# Mutating a nanobody against a LytTR-type domain

The target is an HTH LytTR-type domain-containing protein from Bacillales.

Target sequence: MIKIVDKKLIIKKKRNIHFIPLGEVLYFEKFNHKTYVHVENKNEISLNMSLKELEIILPSNFKRTHRSFLINKELLEGLIFLNEKSYEAIFPNNKTALVVKDCLSMVMPEGVINHD

Starting nanobody, numbered sequentially along the chain: EVQLVESGGGLVQPGGSLRLSCAASGRTGTFALMAWYRQAPGKGRELVAGINYLGVTKYADSVKGRFTISRDNAKNTLYLQMNSLRPEDTAVYYCVAESRPGGLLFYRPPEEFDYWGQGTLVTVSS

Here is the predicted structure of the unmutated complex.
């Protein structure tokens, strides 16, 4: 069971219930048919919800920047060139995700010029 | 039980080449991250190169342009092509793997990887 209630991501998994403030959620990652939520200063947690389904329930600051990543742009600390198709998105605690070039405008602050 | 077995080490002259292989067995699934570490005599273990499940590669500055990491998902095998070898490349080379995703390769302490191979010795000497 996965829900957004009162600005928290609520995950019921087996006998455990996780209450994660959305402001601490860095990004979601798809790997081996599972979704993992990466949280500031905590171990990642696996979910049974797709990135597409998460996009529907999450606030607009969460952006789909790659087929495998749904990121919280408010916690983005940097974008480092990786190759002609993508950038590494840098988050707190040495966590990284990917942003494809076509998605750069979705995560850039207003007024920053997209060079390419 | 997962096991990583390295091969391809040996003695080579400076300027030579070697190709290391790491065969993984005992698990059916893709590792999130595979990498090569090395340990020279009297030194700590250092990251040489890594590759994640998306094909993103990272290299230590000392090996960029000379070494190439790759993997064959069908054979569950990791490779390290080492060209233009130097005496300072002499070390025991270890294959490592992580089953869970996340993190930059260079920020993870070596003790935090799930699986380590036994190592293969590379000696670069005249």
């Amino acid at each position: 069971m996965i829900k957004i209630v009162d600005k928290k991501l609520i995950i019921k998994k087996k006998r455990n219930i996780h209450f994660i403030p959305l402001g601490e959620v860095l990004y979601f990652e798809k790997f081996n048919h599972k979704t993992y939520v990466h949280v500031e200063n905590k171990n990642e947690i696996s979910l049974n919800m797709s990135l597409k389904e998460l996009e529907i329930i999450l606030p607009s600051n969460f952006k789909r920047t790659h087929r495998s990543f749904l990121i919280n742009k408010e916690l983005l600390e940097g974008l480092i060139f990786l190759n002609e198709k993508s950038y590494e998105a840098i988050f707190p605690n040495n966590k990284t995700a990917l942003v494809v070039k076509d998605c750069l405008s979705m995560v850039m602050p207003e007024g920053v010029i997209n060079h390419d | 039980e997962v096991q990583l077995v390295e091969s391809g080490g040996g003695l080579v002259q400076p300027g030579g080449s070697l190709r290391l292989s790491c065969a993984a067995s005992g698990r059916t699934g893709t590792f999130a991250l595979m990498a090569w570490y090395r340990q020279a005599p009297g030194k700590g273990r250092e990251l040489v190169a890594g590759i994640n499940y998306l094909g993103v590669t990272k290299y230590a500055d000392s090996v960029k342009g000379r070494f190439t990491i790759s993997r064959d998902n069908a054979k569950n095998t990791l490779y390290l092509q080492m060209n233009s070898l130097r005496p300072e490349d002499t070390a025991v080379y270890y294959c490592v793997a992580e089953s869970r995703p996340g993190g930059l390769l260079f920020y993870r302490p070596p003790e935090e990887f799930d699986y380590w191979g036994q190592g293969t010795l590379v000696t670069v000497s005249s």

All structures and binding outcomes here are computed predictions, with no experimental measurement behind them.

1. What does P101Y do in the nanobody's CDR3? It is predicted to be severely damaging. The proline rests against target E29, F31 and Y36, and with tyrosine there the binder can no longer be placed reliably. A compact ring that also restrains the loop probably suits this spot better than a large aromatic group. The starting sequence remains the working design.

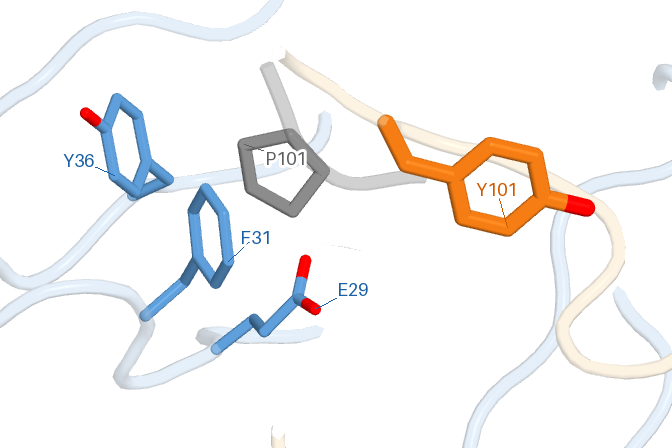
P101Y beside target E29, F31 and Y36, with the old side chain in gray, the new one in orange and target residues in blue. Dashes in these pictures mark polar contacts in a single prediction; the text counts only contacts that most of the models share.

2. How does T30K/L105Q, spanning CDR1 and CDR3, fare? The pair is predicted to be advantageous. Binder position 30 trades a backbone hydrogen bond to target N32 for packing against target F31. Binder L105 had no lasting contact, whereas Q105 brushes target N93 through T96, a polar stretch that may suit an amide. Binder L104 also gains target A97, while binder Y107 leaves target N94. Neither mutation can be credited alone, and both enter the working design.

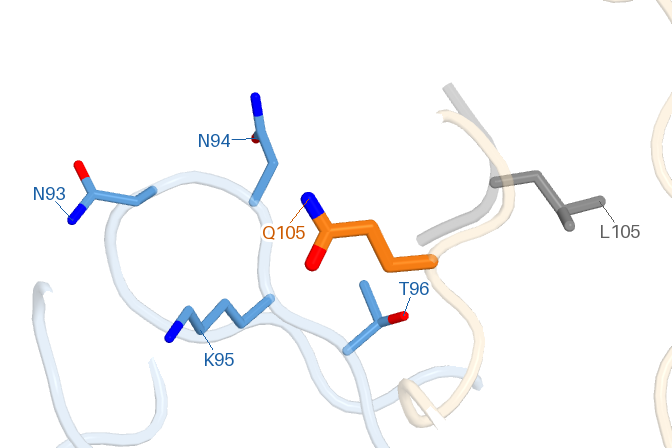
L105Q near target N93, N94, K95 and T96, with the old binder overlaid on the new pose.

3. What follows from G103F in CDR3? The prediction is that it is damaging. The glycine backbone hydrogen-bonds to target E29, while phenylalanine loses that bond and only grazes target T96. Binder L104 also loses target A97, although binder K30 gains a backbone bond to target N32. Glycine's small size or flexibility may let the loop approach closely. The working design keeps G103.

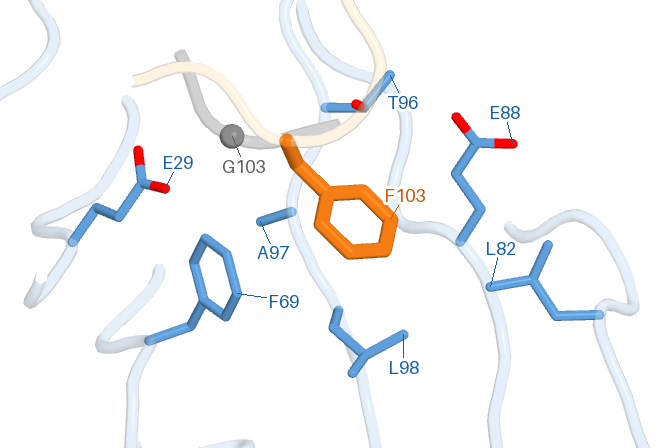
G103F among target E29, F69, L82, E88 and T96 through L98.

4. Does E98D, which shortens an acidic CDR3 side chain, matter? It is predicted to be advantageous. Neither residue holds a steady contact with the target, but binder Q105 gains a backbone hydrogen bond to target T96. The shorter side chain may alter how the loop settles, an indirect effect that the contacts cannot establish. D98 joins the working design.

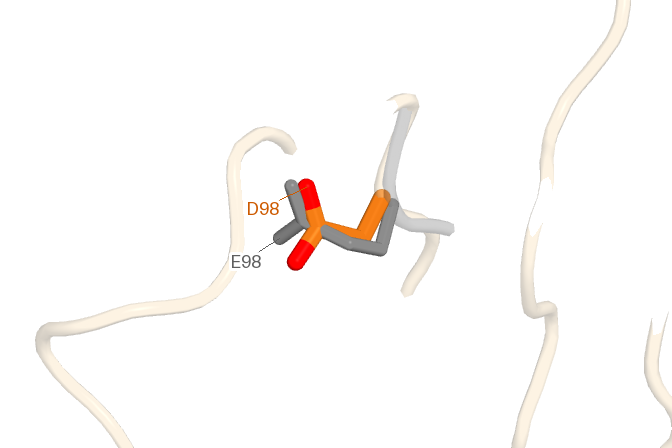
E98D, with no target residue near enough to be drawn.

5. What happens with Q105F in CDR3? This variant is predicted to be highly damaging. Phenylalanine lies against target E88, but the backbone bond from position 105 to target T96 disappears. So do a backbone bond from binder L104 to the same threonine and the salt bridge between binder R100 and target E44. Accommodating the ring seems to disturb several polar links along the loop, and Q105 stays.

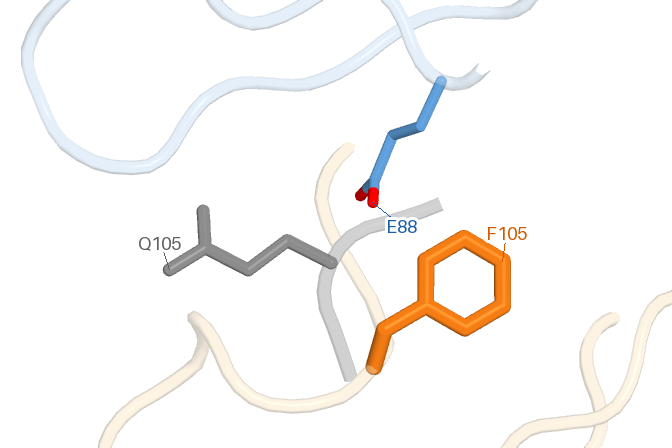
Q105F beside target E88, with the old binder overlaid on the new pose.

6. How does CDR3 respond to G102F? The mutation is predicted to be tolerated, leaving binding about level. Glycine makes only glancing contact with target Y27, E29, H38 and T96, and phenylalanine adds an equally faint touch on target E44. There appears to be room for a ring here, but little for it to grip. The working design is unchanged.

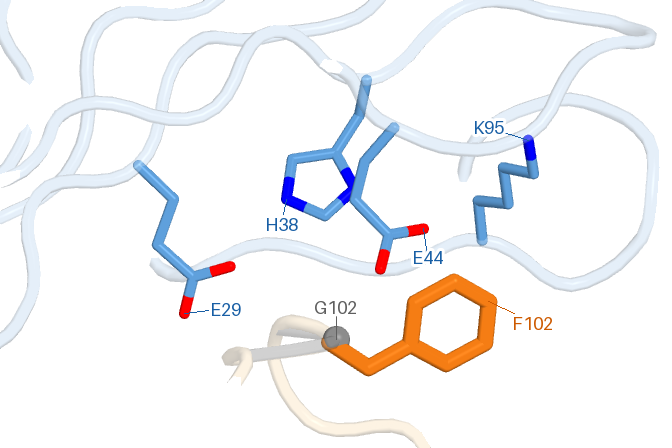
G102F with target E29, H38, E44 and K95.

7. What comes of removing a CDR1 methyl group with A32G? The loss is predicted to be severely damaging. Alanine sits against the ring of target F31, which glycine scarcely reaches. New packing from binder L104 onto target T96 and L98 does not compensate. The methyl probably fills a small hydrophobic space, and glycine may also loosen CDR1. A32 is retained.

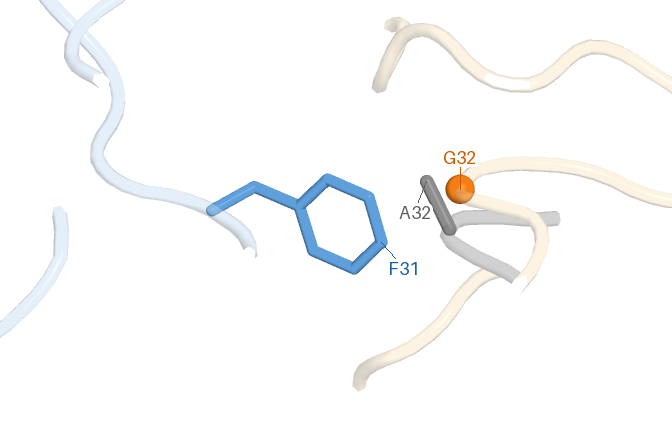
A32G next to target F31.

8. What is the effect of L54Y in CDR2? It is predicted to be damaging. Leucine contacts target F69, and tyrosine reaches both F69 and target L98, but the binder shifts. Binder Y53 loses its hydrogen bond and packing with target E29, and binder K58 loses its salt bridge to target E88. Other contacts form, including a salt bridge from binder R108 to target E44, yet the larger ring apparently displaces more than it repays. The working design keeps L54.

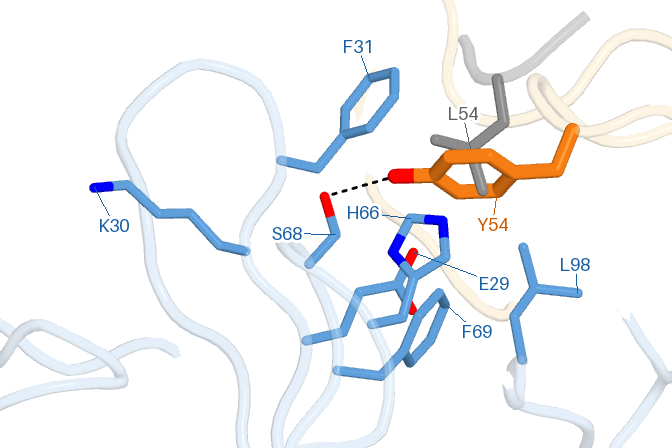
L54Y among target E29, K30, F31, H66, S68, F69 and L98.

9. Does S99R in CDR3 make a difference? It is predicted to be tolerated, with no clear gain or loss. Serine and arginine both just skim target F31 and Y36, so the added length and positive charge seem to find no partner. The mutation is not carried forward.

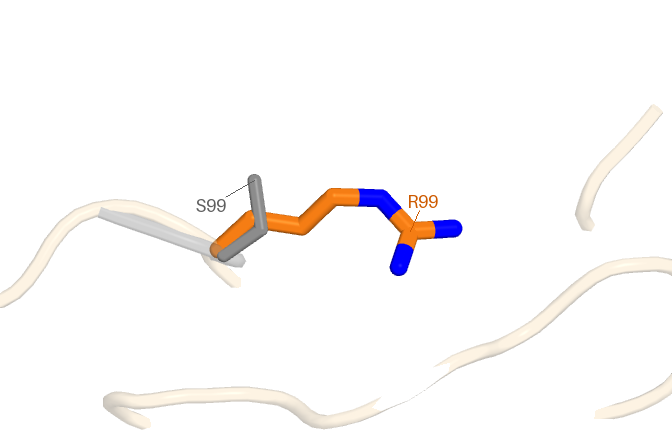
S99R, with no target residue within drawing range.

10. How do CDR2 and CDR3 take Y53V/G103R? Together the mutations are predicted to be strongly damaging. In the working design, Y53 hydrogen-bonds to target E29 and lies against target E29 and F31, while the G103 backbone bonds to the same glutamate. The variant has no dependable binding pose. Valine lacks tyrosine's reach and hydroxyl, and arginine may crowd the loop, but their effects cannot be separated. Neither is kept.

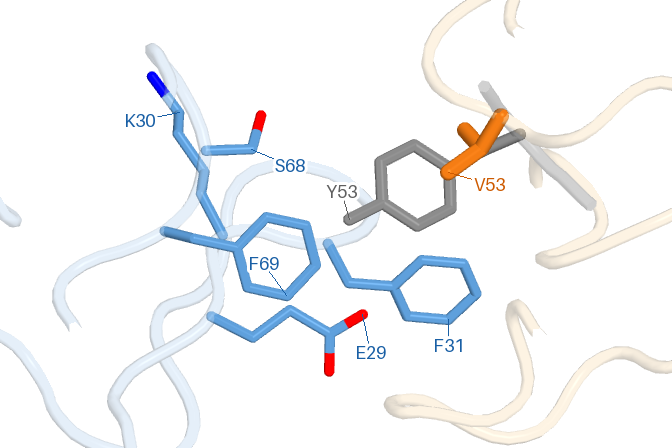
Y53V with target E29, K30, F31, S68 and F69.

11. What about Y53F/G103N at the same positions? This pair is also predicted to be severely damaging, again without a reliable placement on the target. Phenylalanine preserves the ring but has no hydroxyl to offer target E29. That alone need not explain the result, because asparagine simultaneously replaces the glycine that bonds to this glutamate. The working design retains Y53 and G103.

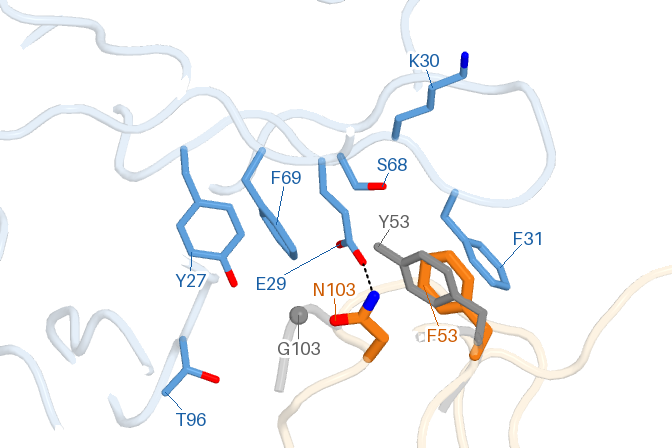
Y53F/G103N with target Y27, E29, K30, F31, S68, F69 and T96.

12. What does G103H do on its own in CDR3? It is predicted to be highly damaging. Histidine settles against target T96 at the cost of the backbone bond to target E29. Binder L104 loses its packing on target E88 and its backbone-to-backbone bond with target T96, and binder R100 loses its salt bridge to target E44. As with phenylalanine, a side chain here seems to push the loop out of position. G103 stays.

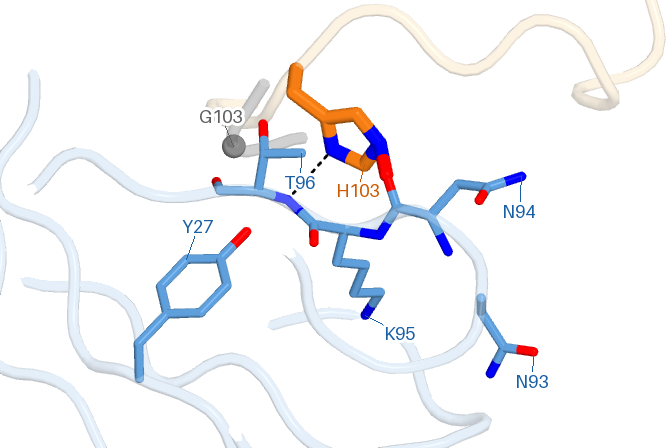
G103H near target Y27 and N93 through T96, with the old binder overlaid on the new pose.

13. Where does A32L/S99M, in CDR1 and CDR3, lead? The combination is predicted to be severely damaging. Binder A32 had packed against target F31, with binder S99 grazing target F31 and Y36, but the variant yields no trustworthy pose for comparison. Since position 99 accepts arginine, crowding by leucine at 32 is a plausible cause, though it is not tested alone. Both mutations are dropped.

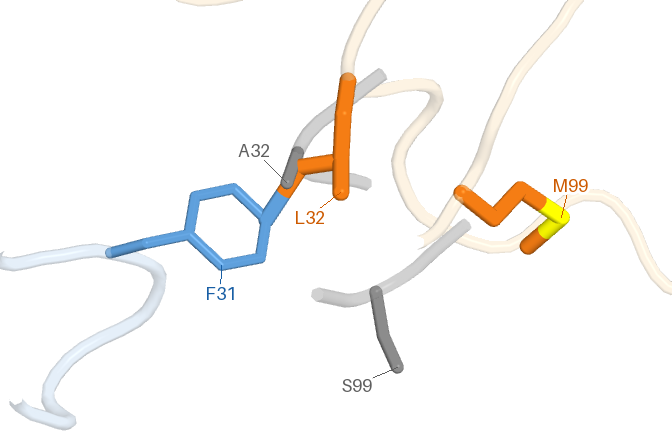
A32L/S99M beside target F31.

14. How does G102L in CDR3 turn out? Leucine is predicted to be advantageous. It only brushes target Y27, E29, H38, E44 and T96, much as phenylalanine did, but its neighbors gain contacts. Binder R100 now lies against target Y36, and binder Q105 hydrogen-bonds to the backbone of target N94 and packs against target K95. Leucine may steady a useful loop shape in a way the flat ring does not. L102 enters the working design.

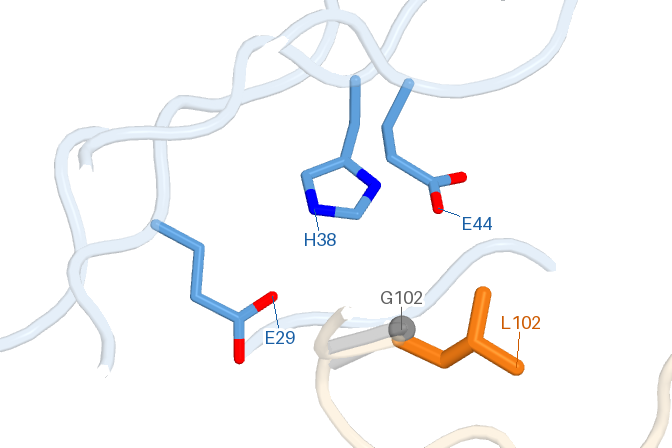
G102L with target E29, H38 and E44.

15. What does Q105F do now that L102 is present? Once more it is predicted to be strongly damaging. This time the backbone bond to target T96 survives, but glutamine's bond to the target N94 backbone and its packing on target N94 and K95 are gone. Binder K30 leaves target F31 and binder R100 leaves target Y36, while binder Y53 and L104 pick up contacts. Both results with this mutation suggest that a flexible polar side chain suits the site better than a hydrophobic ring. Q105 is kept.

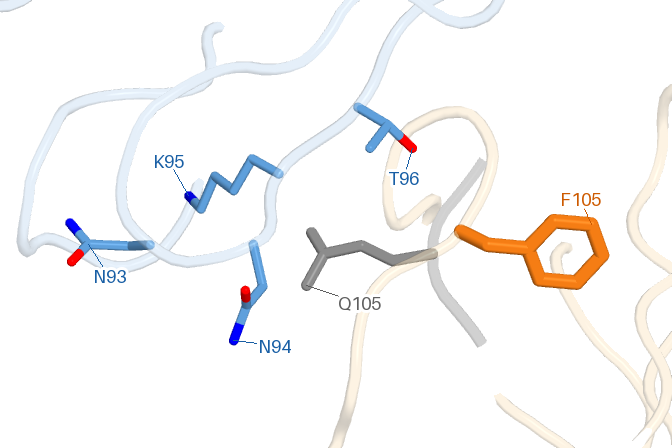
Q105F beside target N93, N94, K95 and T96.

16. What results from F31L in the binder's CDR1? It is predicted to be tolerated and essentially neutral. Either side chain makes only slight contact with the target's own F31, which suggests that the binder's ring contributes little there. Binder K30 loses its packing on target F31 without evident cost. The working design stays as it is.

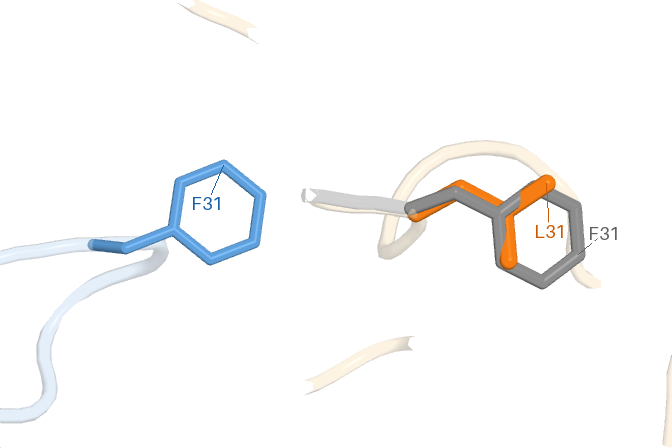
Binder F31L next to target F31.

17. How does K30T/L102Y, in CDR1 and CDR3, compare? This variant is predicted to be damaging. Lysine had rested against target F31 and N32, whereas threonine hardly meets target F31. Tyrosine packs against target E44, but binder Q105 loses its hydrogen bond to target N94 and its packing on target N94 and K95. That fits the idea that L102 supports the loop, although either mutation could account for the decline. Neither is adopted.

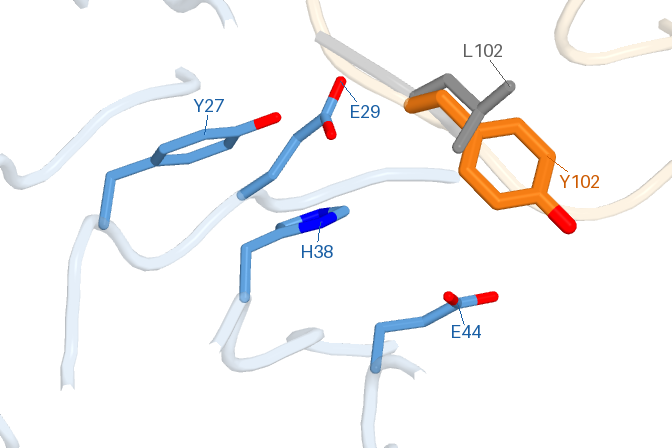
L102Y with target Y27, E29, H38 and E44.

18. What does L104N change in CDR3? The mutation is predicted to be damaging. Leucine packs against target E88, A97 and L98. Asparagine keeps the L98 contact and the backbone bonds to target T96, and it hydrogen-bonds to E88, but it gives up the other packing. Binder R100 also loses target Y36 and binder Q105 loses target N94, while binder L54 gains target L98. A new polar bond apparently cannot replace leucine's hydrophobic fit, so L104 remains.

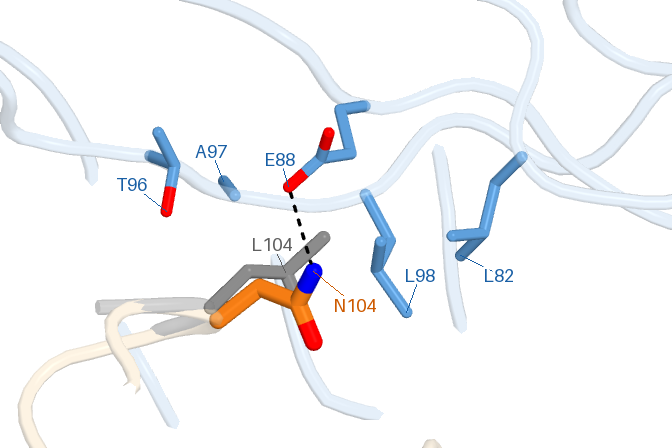
L104N among target L82, E88, T96, A97 and L98.

The best design overall carries T30K/E98D/G102L/L105Q. It is predicted to bind far better than the starting nanobody, and its interface is modelled with confidence.

Final sequence: EVQLVESGGGLVQPGGSLRLSCAASGRTGKFALMAWYRQAPGKGRELVAGINYLGVTKYADSVKGRFTISRDNAKNTLYLQMNSLRPEDTAVYYCVADSRPLGLQFYRPPEEFDYWGQGTLVTVSS

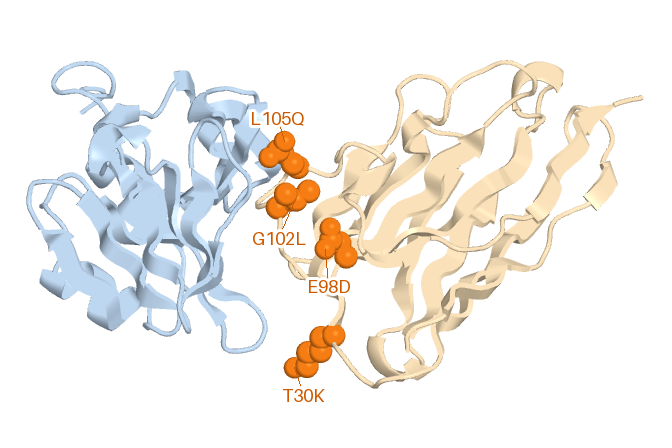
The whole final complex, with the target in pale blue, the binder in pale orange and side chains that differ from the start as orange spheres.

Against this target, the predictions favor a close fit around target E29, F31 and Y36. The binder supplies it with a small alanine at 32, a proline at 101, and a tyrosine at 53 and glycine at 103 that both hydrogen-bond to target E29. Along target N94 through L98, they favor hydrophobic leucine at binder 104 and polar glutamine at 105, each with its backbone bonded to target T96. Binder L54 and V56 cover target F69 and L82 with modest aliphatic side chains, while binder R100 and R108 pair with the negative charge of target E44. Aspartate at binder 98 and leucine at 102 appear to help indirectly, through the shape of CDR3. Lysine at binder 30 contacts target F31 and N32, but its separate value is unknown.

The predictions argue against adding a side chain at binder 103, removing the methyl at 32, placing tyrosine at 54 or 101 or phenylalanine at 105, and exchanging leucine for asparagine at 104. Replacing Y53 and enlarging A32 also look risky, though that evidence comes only from paired mutations. Binder positions 31, 99 and 102, which touch the target lightly, show the most room for variation.